# Designing a minibinder for a molybdopterin synthase subunit

The target is the molybdopterin synthase sulfur carrier subunit from Gammaproteobacteria.

Target sequence: MTINVLFFAAFKEQLDCAELQIEAATVQTVADLQSMLIAKGDTWNKVLNTPSLLTAVNHTMVDSEYEIKAGDEVAFFPPVTGG

Starting binder: NLIDRVLEILMKLGEEDIKKMAKKLKMSPYDAMELLTLFVLIKDDKKEIEEAEGDEKKQRDLRRELRTLVYMFINLVKKGIRDFLRREYGIYIN

Backbone model:
Amino acid sequence: MTINVLFFAAFKEQLDCAELQIEAATVQTVADLQSMLIAKGDTWNKVLNTPSLLTAVNHTMVDSEYEIKAGDEVAFFPPVTGG
Amino acid sequence: NLIDRVLEILMKLGEEDIKKMAKKLKMSPYDAMELLTLFVLIKDDKKEIEEAEGDEKKQRDLRRELRTLVYMFINLVKKGIRDFLRREYGIYIN
């Protein structure tokens, strides 16, 4: 069983990746998933290793302690700066 | 459907309208920032779809992202309303 991970907005372009699948057994929380993605390489670290990262699971905004389950859809995207 | 109707409404709004909504609901600074972020991304995706005329794959991918963002916007507004009613009036809704 897998987790479907999506990258929106600037993340999609910076990573040249809109979507990937992660084995659900390898992560427990959003923080675990973020750490795994950061470790993929220098570009992933530069893009995703930010305190401003926003996360949604199954279309609901969550914090980094949220527990992920098999079949979940997890989206990462950067916040915008209001004018 | 609901997503399409909400999208049509959002296209008529500006960032100040979203900020006013967040203020009226007394959303936390983080929830308000998230709501504004979703709004801006929705507007950007709609513009990119229009600019991607002739590239069916790109348009299809953007439309999927756009609908997901609108869904997330709706859910965050629902959370905002639910939190407001609980906090201000002690009313609990689903």

Every structure and outcome here is a computational prediction, untested by experiment.

## Charged and polar contacts along the helices

The starting binder is our reference, the design to beat. The first step changes its arginine 64 to methionine, at a helix 4 position that forms salt bridges with the target's Glu19 and Glu73. The variant ranks lower and has no reliable placement on the target. Neutral methionine cannot pair with those acids, which probably explains the drop.

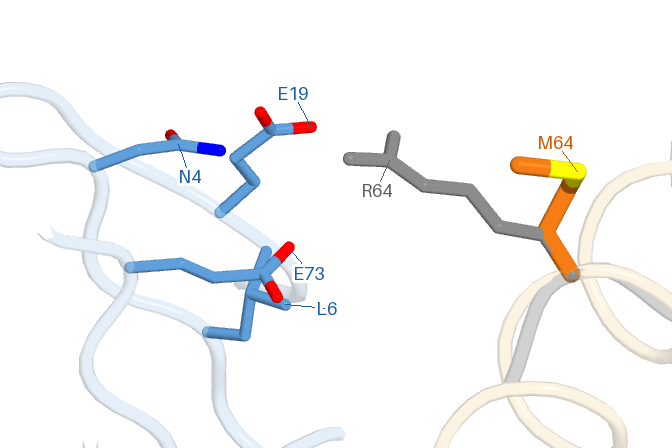
Arginine 64 to methionine near target Glu19 and Glu73, overlaid on the reference pose, with the old side chain gray, the new one orange and target residues blue. Dashes in these pictures mark polar contacts in a single prediction; the text goes by what most predictions agree on, which may be fewer bonds.

The next step combines leucine 38 to isoleucine, leucine 41 to lysine, glutamate 48 to isoleucine and glutamate 65 to arginine. Both leucines touch target Phe77, and Leu41 also meets Ala9. Glu48 sits near the target's like-charged Glu13, while Glu65 contacts its Phe8 and pairs with Lys12.

This combination ranks far lower, and its binding position is uncertain. Lysine in a greasy patch and arginine beside positive Lys12 are plausible causes, though neither is tested alone.

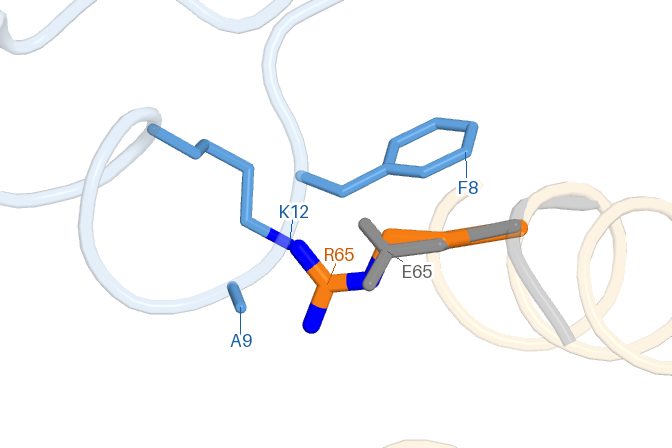
Glutamate 65 to arginine, overlaid on the reference pose beside target Phe8, Ala9 and Lys12.

Binder Asn75 hydrogen-bonds to the backbone of target His59. Changing asparagine 75 to arginine leaves the ranking about level, so the reference stays. Arginine rests against His59 and hydrogen-bonds to target Thr60 and the Asn58 backbone. Elsewhere, binder Lys58 pairs with target Glu13 while helix 3 sheds some packing, so gains and losses may cancel.

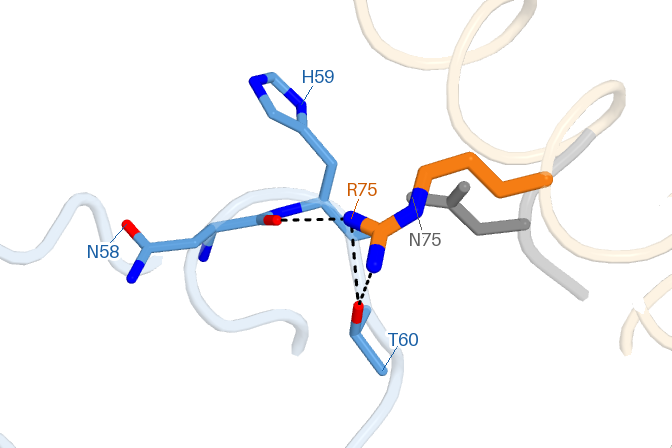
Asparagine 75 to arginine beside target Asn58, His59 and Thr60.

## The hydrophobic face and its acidic edge

Asparagine 1 to serine, threonine 37 to alanine, methionine 72 to glutamine and isoleucine 74 to lysine come together. Asn1 and Ile74 have no lasting target contacts. Thr37 nestles among the target's Leu54, Phe77, Pro79 and Val80 and hydrogen-bonds to the Val80 backbone, while Met72 lies against target Ala56, His59 and Phe77.

The result ranks far lower, with no dependable pose. Weakening the packing around Phe77 from both helices is a likely cause, but the changes cannot be separated.

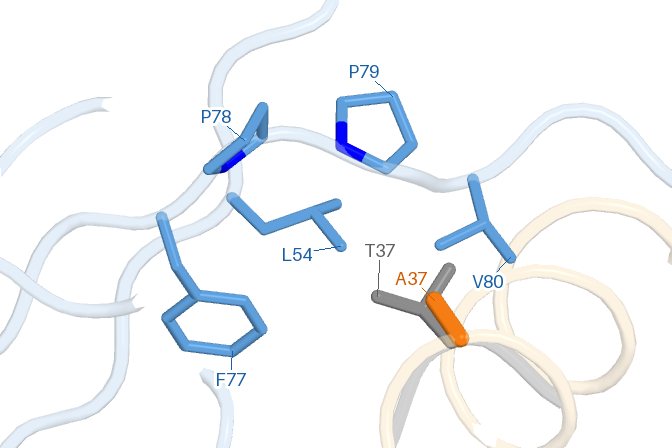
Threonine 37 to alanine, overlaid on the reference pose among target Leu54, Phe77, Pro79 and Val80.

Changing arginine 64 to tryptophan puts an aromatic ring where the binder pairs with target Glu19 and Glu73. It ranks lower, and the complex is again uncertain. Methionine and tryptophan differ in shape but both lack a charge, suggesting that charge is what matters here.

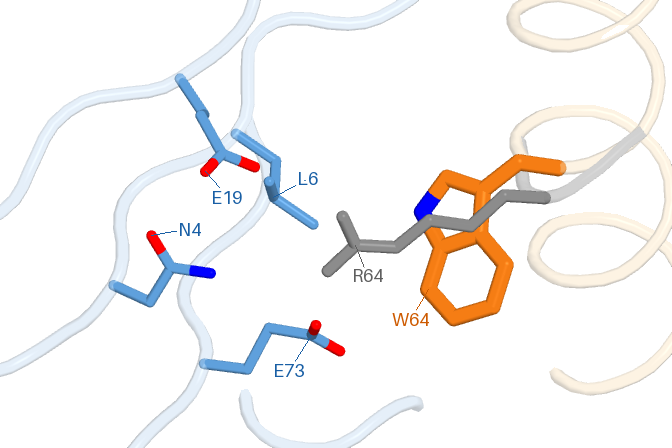
Arginine 64 to tryptophan near target Leu6, Glu19 and Glu73.

## Helix 3 and its surroundings

Binder Glu34 lies against the target's Leu54 and Met61. With glutamate 34 to isoleucine, the design ranks higher and becomes the reference. Isoleucine keeps the same partners, although binder Met33 slips off target Pro79. These nonpolar neighbors probably suit a hydrocarbon better than a carboxylate, which is costly to pull out of water.

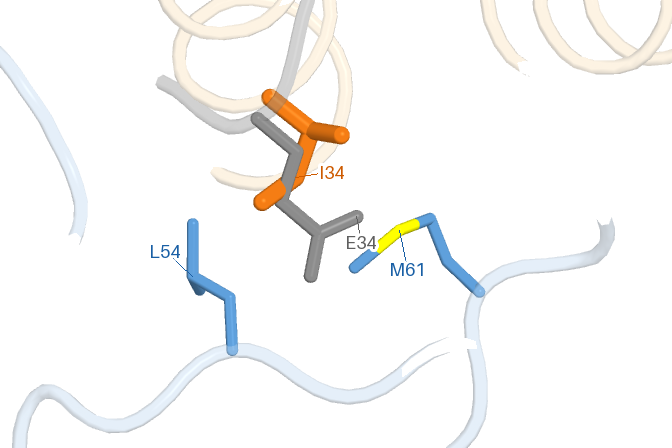
Glutamate 34 to isoleucine beside target Leu54 and Met61.

Next comes methionine 33 to aspartate, at a position that now only grazes target Leu54 and Pro79. The ranking hardly moves, and the change is set aside. Aspartate makes no persistent contact, and there was apparently little to lose.

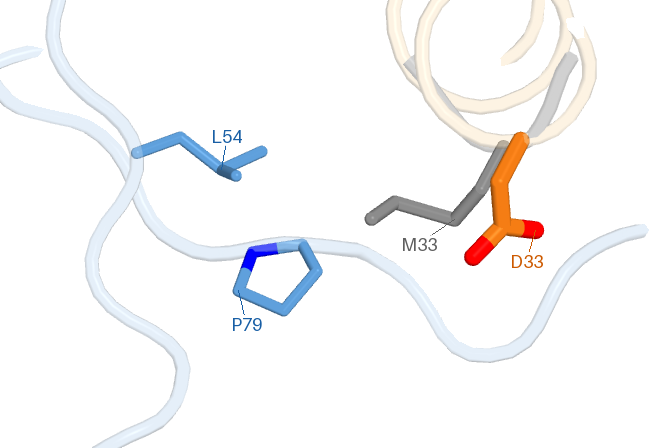
Methionine 33 to aspartate near target Leu54 and Pro79.

On helix 2, glutamate 15 to leucine alters a residue with no regular partner on the target. The variant ranks about the same and is not kept. Leucine finds no partner either, consistent with a position outside the interface.

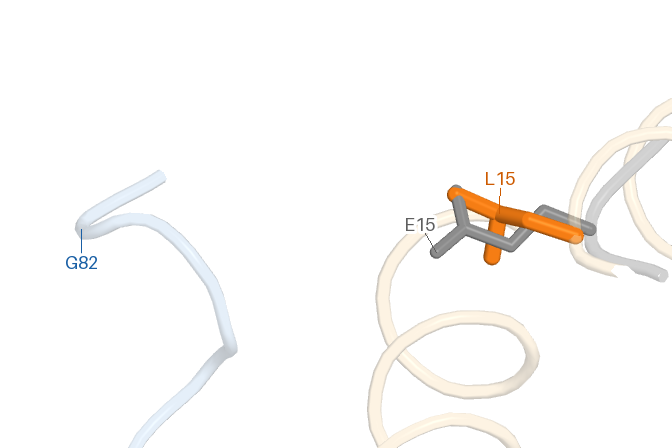
Glutamate 15 to leucine, shown with target Gly82.

Back on helix 3, the step is threonine 37 to phenylalanine, amid target Leu54, Phe77, Pro79 and Val80. This design ranks lower. The ring retains only Leu54 and Val80, binder Leu38 and Leu41 lose Phe77, and binder Val40 loses Val80. Its bulk probably props the helix away from the surface.

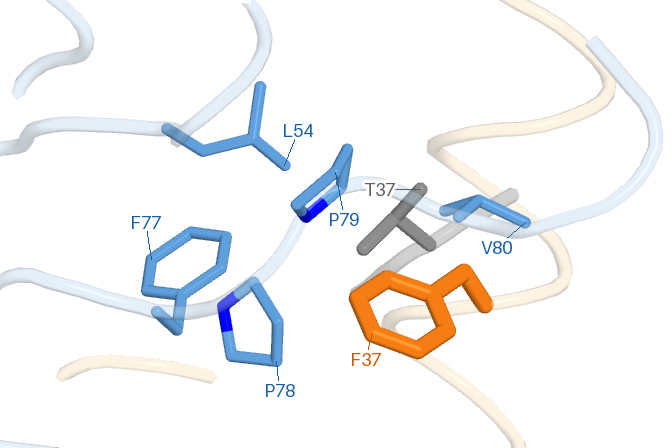
Threonine 37 to phenylalanine among target Leu54, Phe77, Pro79 and Val80.

## Helix 4 against the target's Phe8 and His59

Binder Glu65 touches target Phe8, hydrogen-bonds to the Ala9 backbone and forms a salt bridge with Lys12. Changing glutamate 65 to tyrosine gives roughly a tie, so glutamate stays. Tyrosine leans on target Phe8, Lys12 and Ala18 and hydrogen-bonds to the backbones of Phe7 and Ala18, while binder Met33 regains Leu54. One set of interactions seems to substitute for the other.

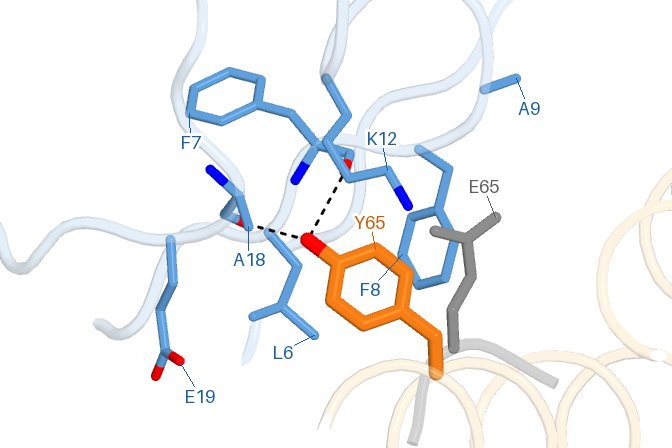
Glutamate 65 to tyrosine near target Phe7, Phe8, Ala9, Lys12 and Ala18.

Methionine 72 to threonine shortens the side chain that meets target Ala56, His59 and Phe77. The variant ranks far higher and takes over as the reference. Threonine keeps His59 and picks up target Met61, giving up Ala56 and Phe77. A compact residue may let the helix settle more easily, but the contacts do not explain so large a gain.

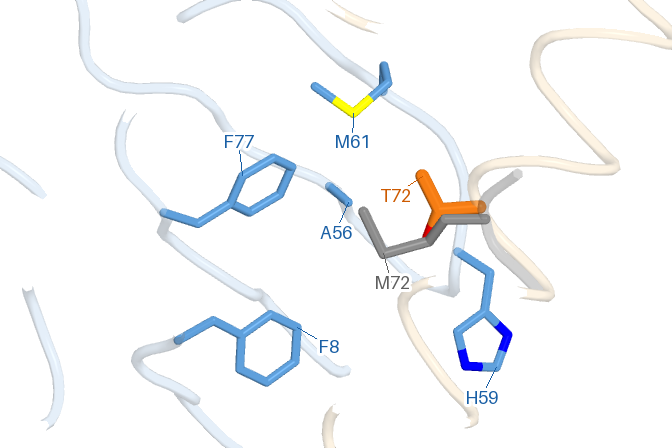
Methionine 72 to threonine among target Ala56, His59, Met61 and Phe77.

The following step joins arginine 64 to isoleucine, leucine 69 to phenylalanine, threonine 72 to tryptophan and asparagine 75 to glutamine. On the target, Arg64 pairs with Glu19, Leu69 touches Phe8, Thr72 meets His59 and Met61, and Asn75 bonds to the His59 backbone.

Together they rank far lower, leaving no trustworthy pose. Removing the charge at 64 fits the earlier declines, and the new rings may crowd the interface, though no single change can be blamed.

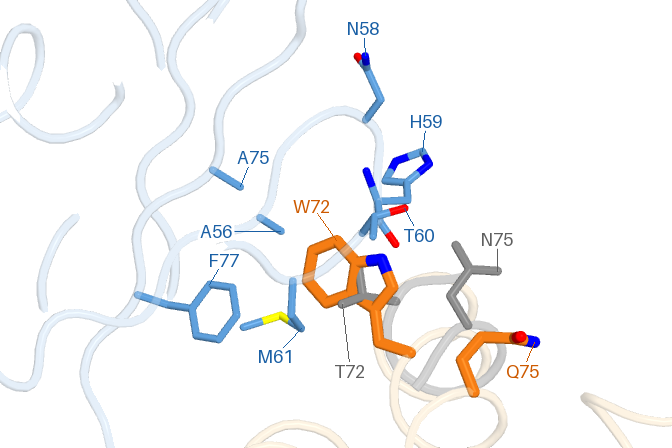
Threonine 72 to tryptophan and asparagine 75 to glutamine near target Ala56, His59, Met61 and Phe77.

## Around the target's Ala9 and Phe77

Leucine 41 to isoleucine moves a branch in the side chain touching target Ala9 and Phe77. It ranks higher and is carried forward. Ile41 contacts just Ala9 in this model, and binder Asp61 now reaches target Ala18. Since the two residues are isomers, shape is the likely reason.

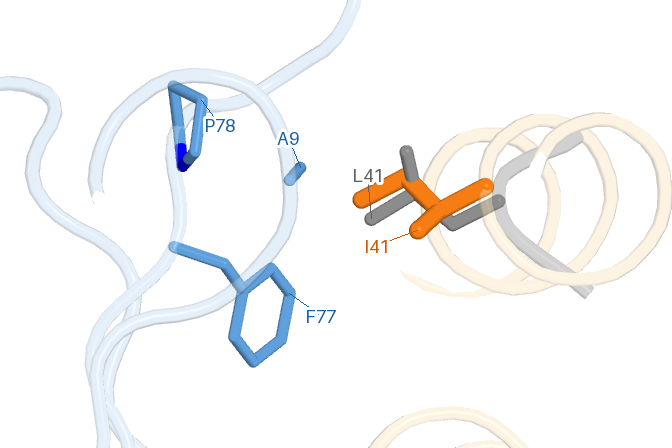
Leucine 41 to isoleucine beside target Ala9, Phe77 and Pro78.

Another step bundles aspartate 45 to alanine, aspartate 61 to lysine, glutamate 65 to glutamine and threonine 72 to methionine. Asp45 has no stable target contact, and Asp61 touches target Ala18. Glu65 engages the target's Phe8, Ala9 and Lys12, and Thr72 its His59 and Met61.

The bundle ranks higher and becomes the reference. Ala45 and Lys61 make no lasting contact. Gln65 keeps Phe8 and hydrogen-bonds to Lys12, while Met72 spans target Ala56, His59, Ala75 and Phe77. Binder Tyr30 gains target Leu54 as Thr37 loses it, binder Glu48 pairs with Lys12, and Arg64 loses packing against target Leu6 and Glu19.

Methionine's return is striking, given how much threonine helped earlier. It may fit better in this new setting, or the other changes may outweigh its cost, perhaps by removing negative charge near the target's acids.

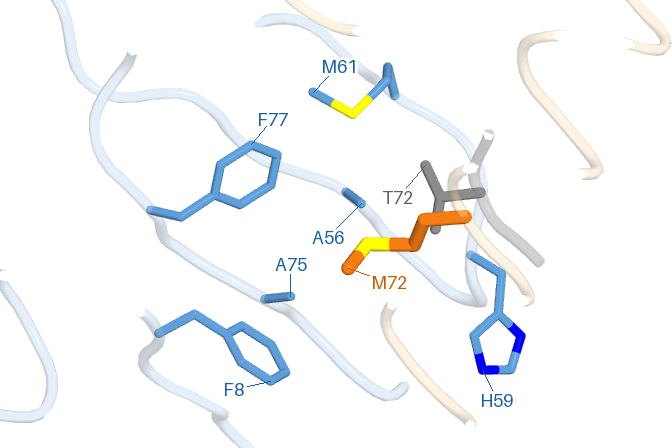
Threonine 72 to methionine among target Ala56, His59, Met61, Ala75 and Phe77.

In this reference, binder Ile41 touches both Ala9 and Phe77 of the target. Changing isoleucine 41 to leucine yields a design that ranks lower. Leucine holds Phe77 but loses Ala9. It did reach Ala9 in an earlier background and still trailed isoleucine, so the preference probably reflects overall fit more than that contact alone.

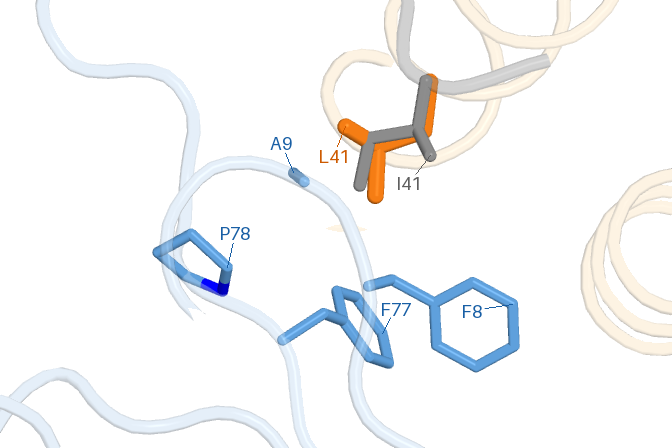
Isoleucine 41 to leucine near target Phe8, Ala9 and Phe77.

## The target's His59 loop

Binder Asn75 now rests against target His59 as well as bonding to its backbone. Here, asparagine 75 to arginine ranks lower. Arginine still touches His59 and hydrogen-bonds to target Thr60, and binder Thr37 regains Leu54, but position 75 has no backbone bond. When this change tied earlier, arginine found a substitute on target Asn58, which may explain the difference.

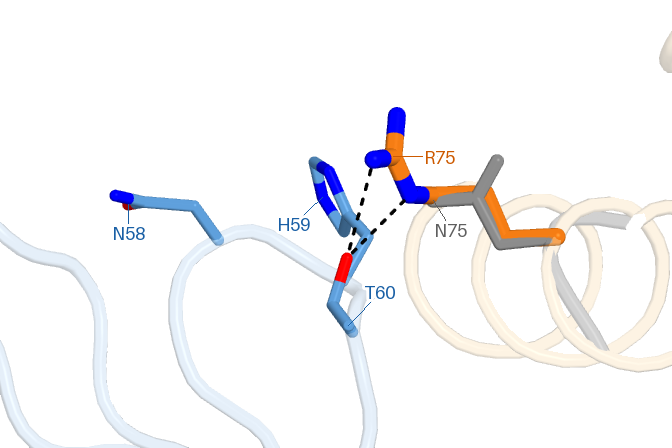
Asparagine 75 to arginine alongside target Asn58, His59 and Thr60.

## The whole interface

The best design is the reference reached by the step that restored Met72, and it ranks far higher than the start. It differs from the starting binder by Ile34, Ile41, Ala45, Lys61 and Gln65, and its interface is predicted with confidence.

Final binder: NLIDRVLEILMKLGEEDIKKMAKKLKMSPYDAMILLTLFVIIKDAKKEIEEAEGDEKKQRKLRRQLRTLVYMFINLVKKGIRDFLRREYGIYIN

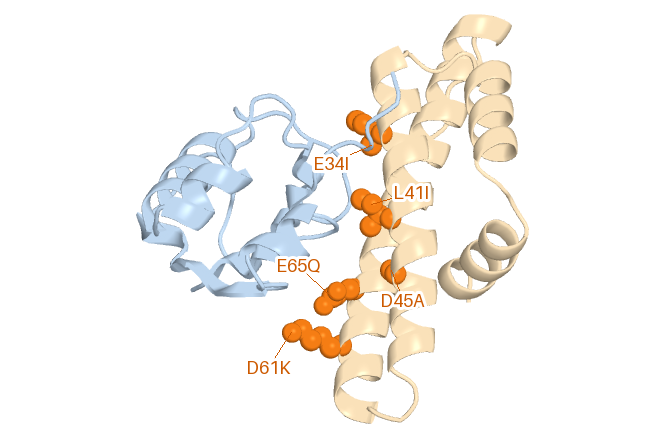
The final complex, with the target pale blue, the binder pale orange and side chains that differ from the start as orange spheres.

The predictions favor a binder that covers the target's hydrophobic face with helices 3 and 4. On helix 3, that means nonpolar Ile34 against target Leu54 and Met61, compact Thr37 bonding to the Val80 backbone, and isoleucine over leucine at 41, beside Ala9 and Phe77. Binder Tyr30, Met33, Leu38 and Val40 complete this surface, though position 33 tolerates aspartate.

On helix 4, they favor positive Arg64 facing target Glu19, and Asn75 holding the His59 backbone. Binder Thr68, Leu69 and Tyr71 cover target Phe8 and His59. Position 65 accepts several side chains that combine packing with hydrogen bonding, and position 72 takes threonine or methionine, depending on the rest of the design.

The predictions argue against a hydrophobic replacement at 64, a bulky ring at 37, glutamate at 34 and, in the final setting, arginine at 75. Positive charges at 41 and 65, alanine at 37 and large rings at 69 and 72 also warrant caution, though that evidence comes only from combined changes.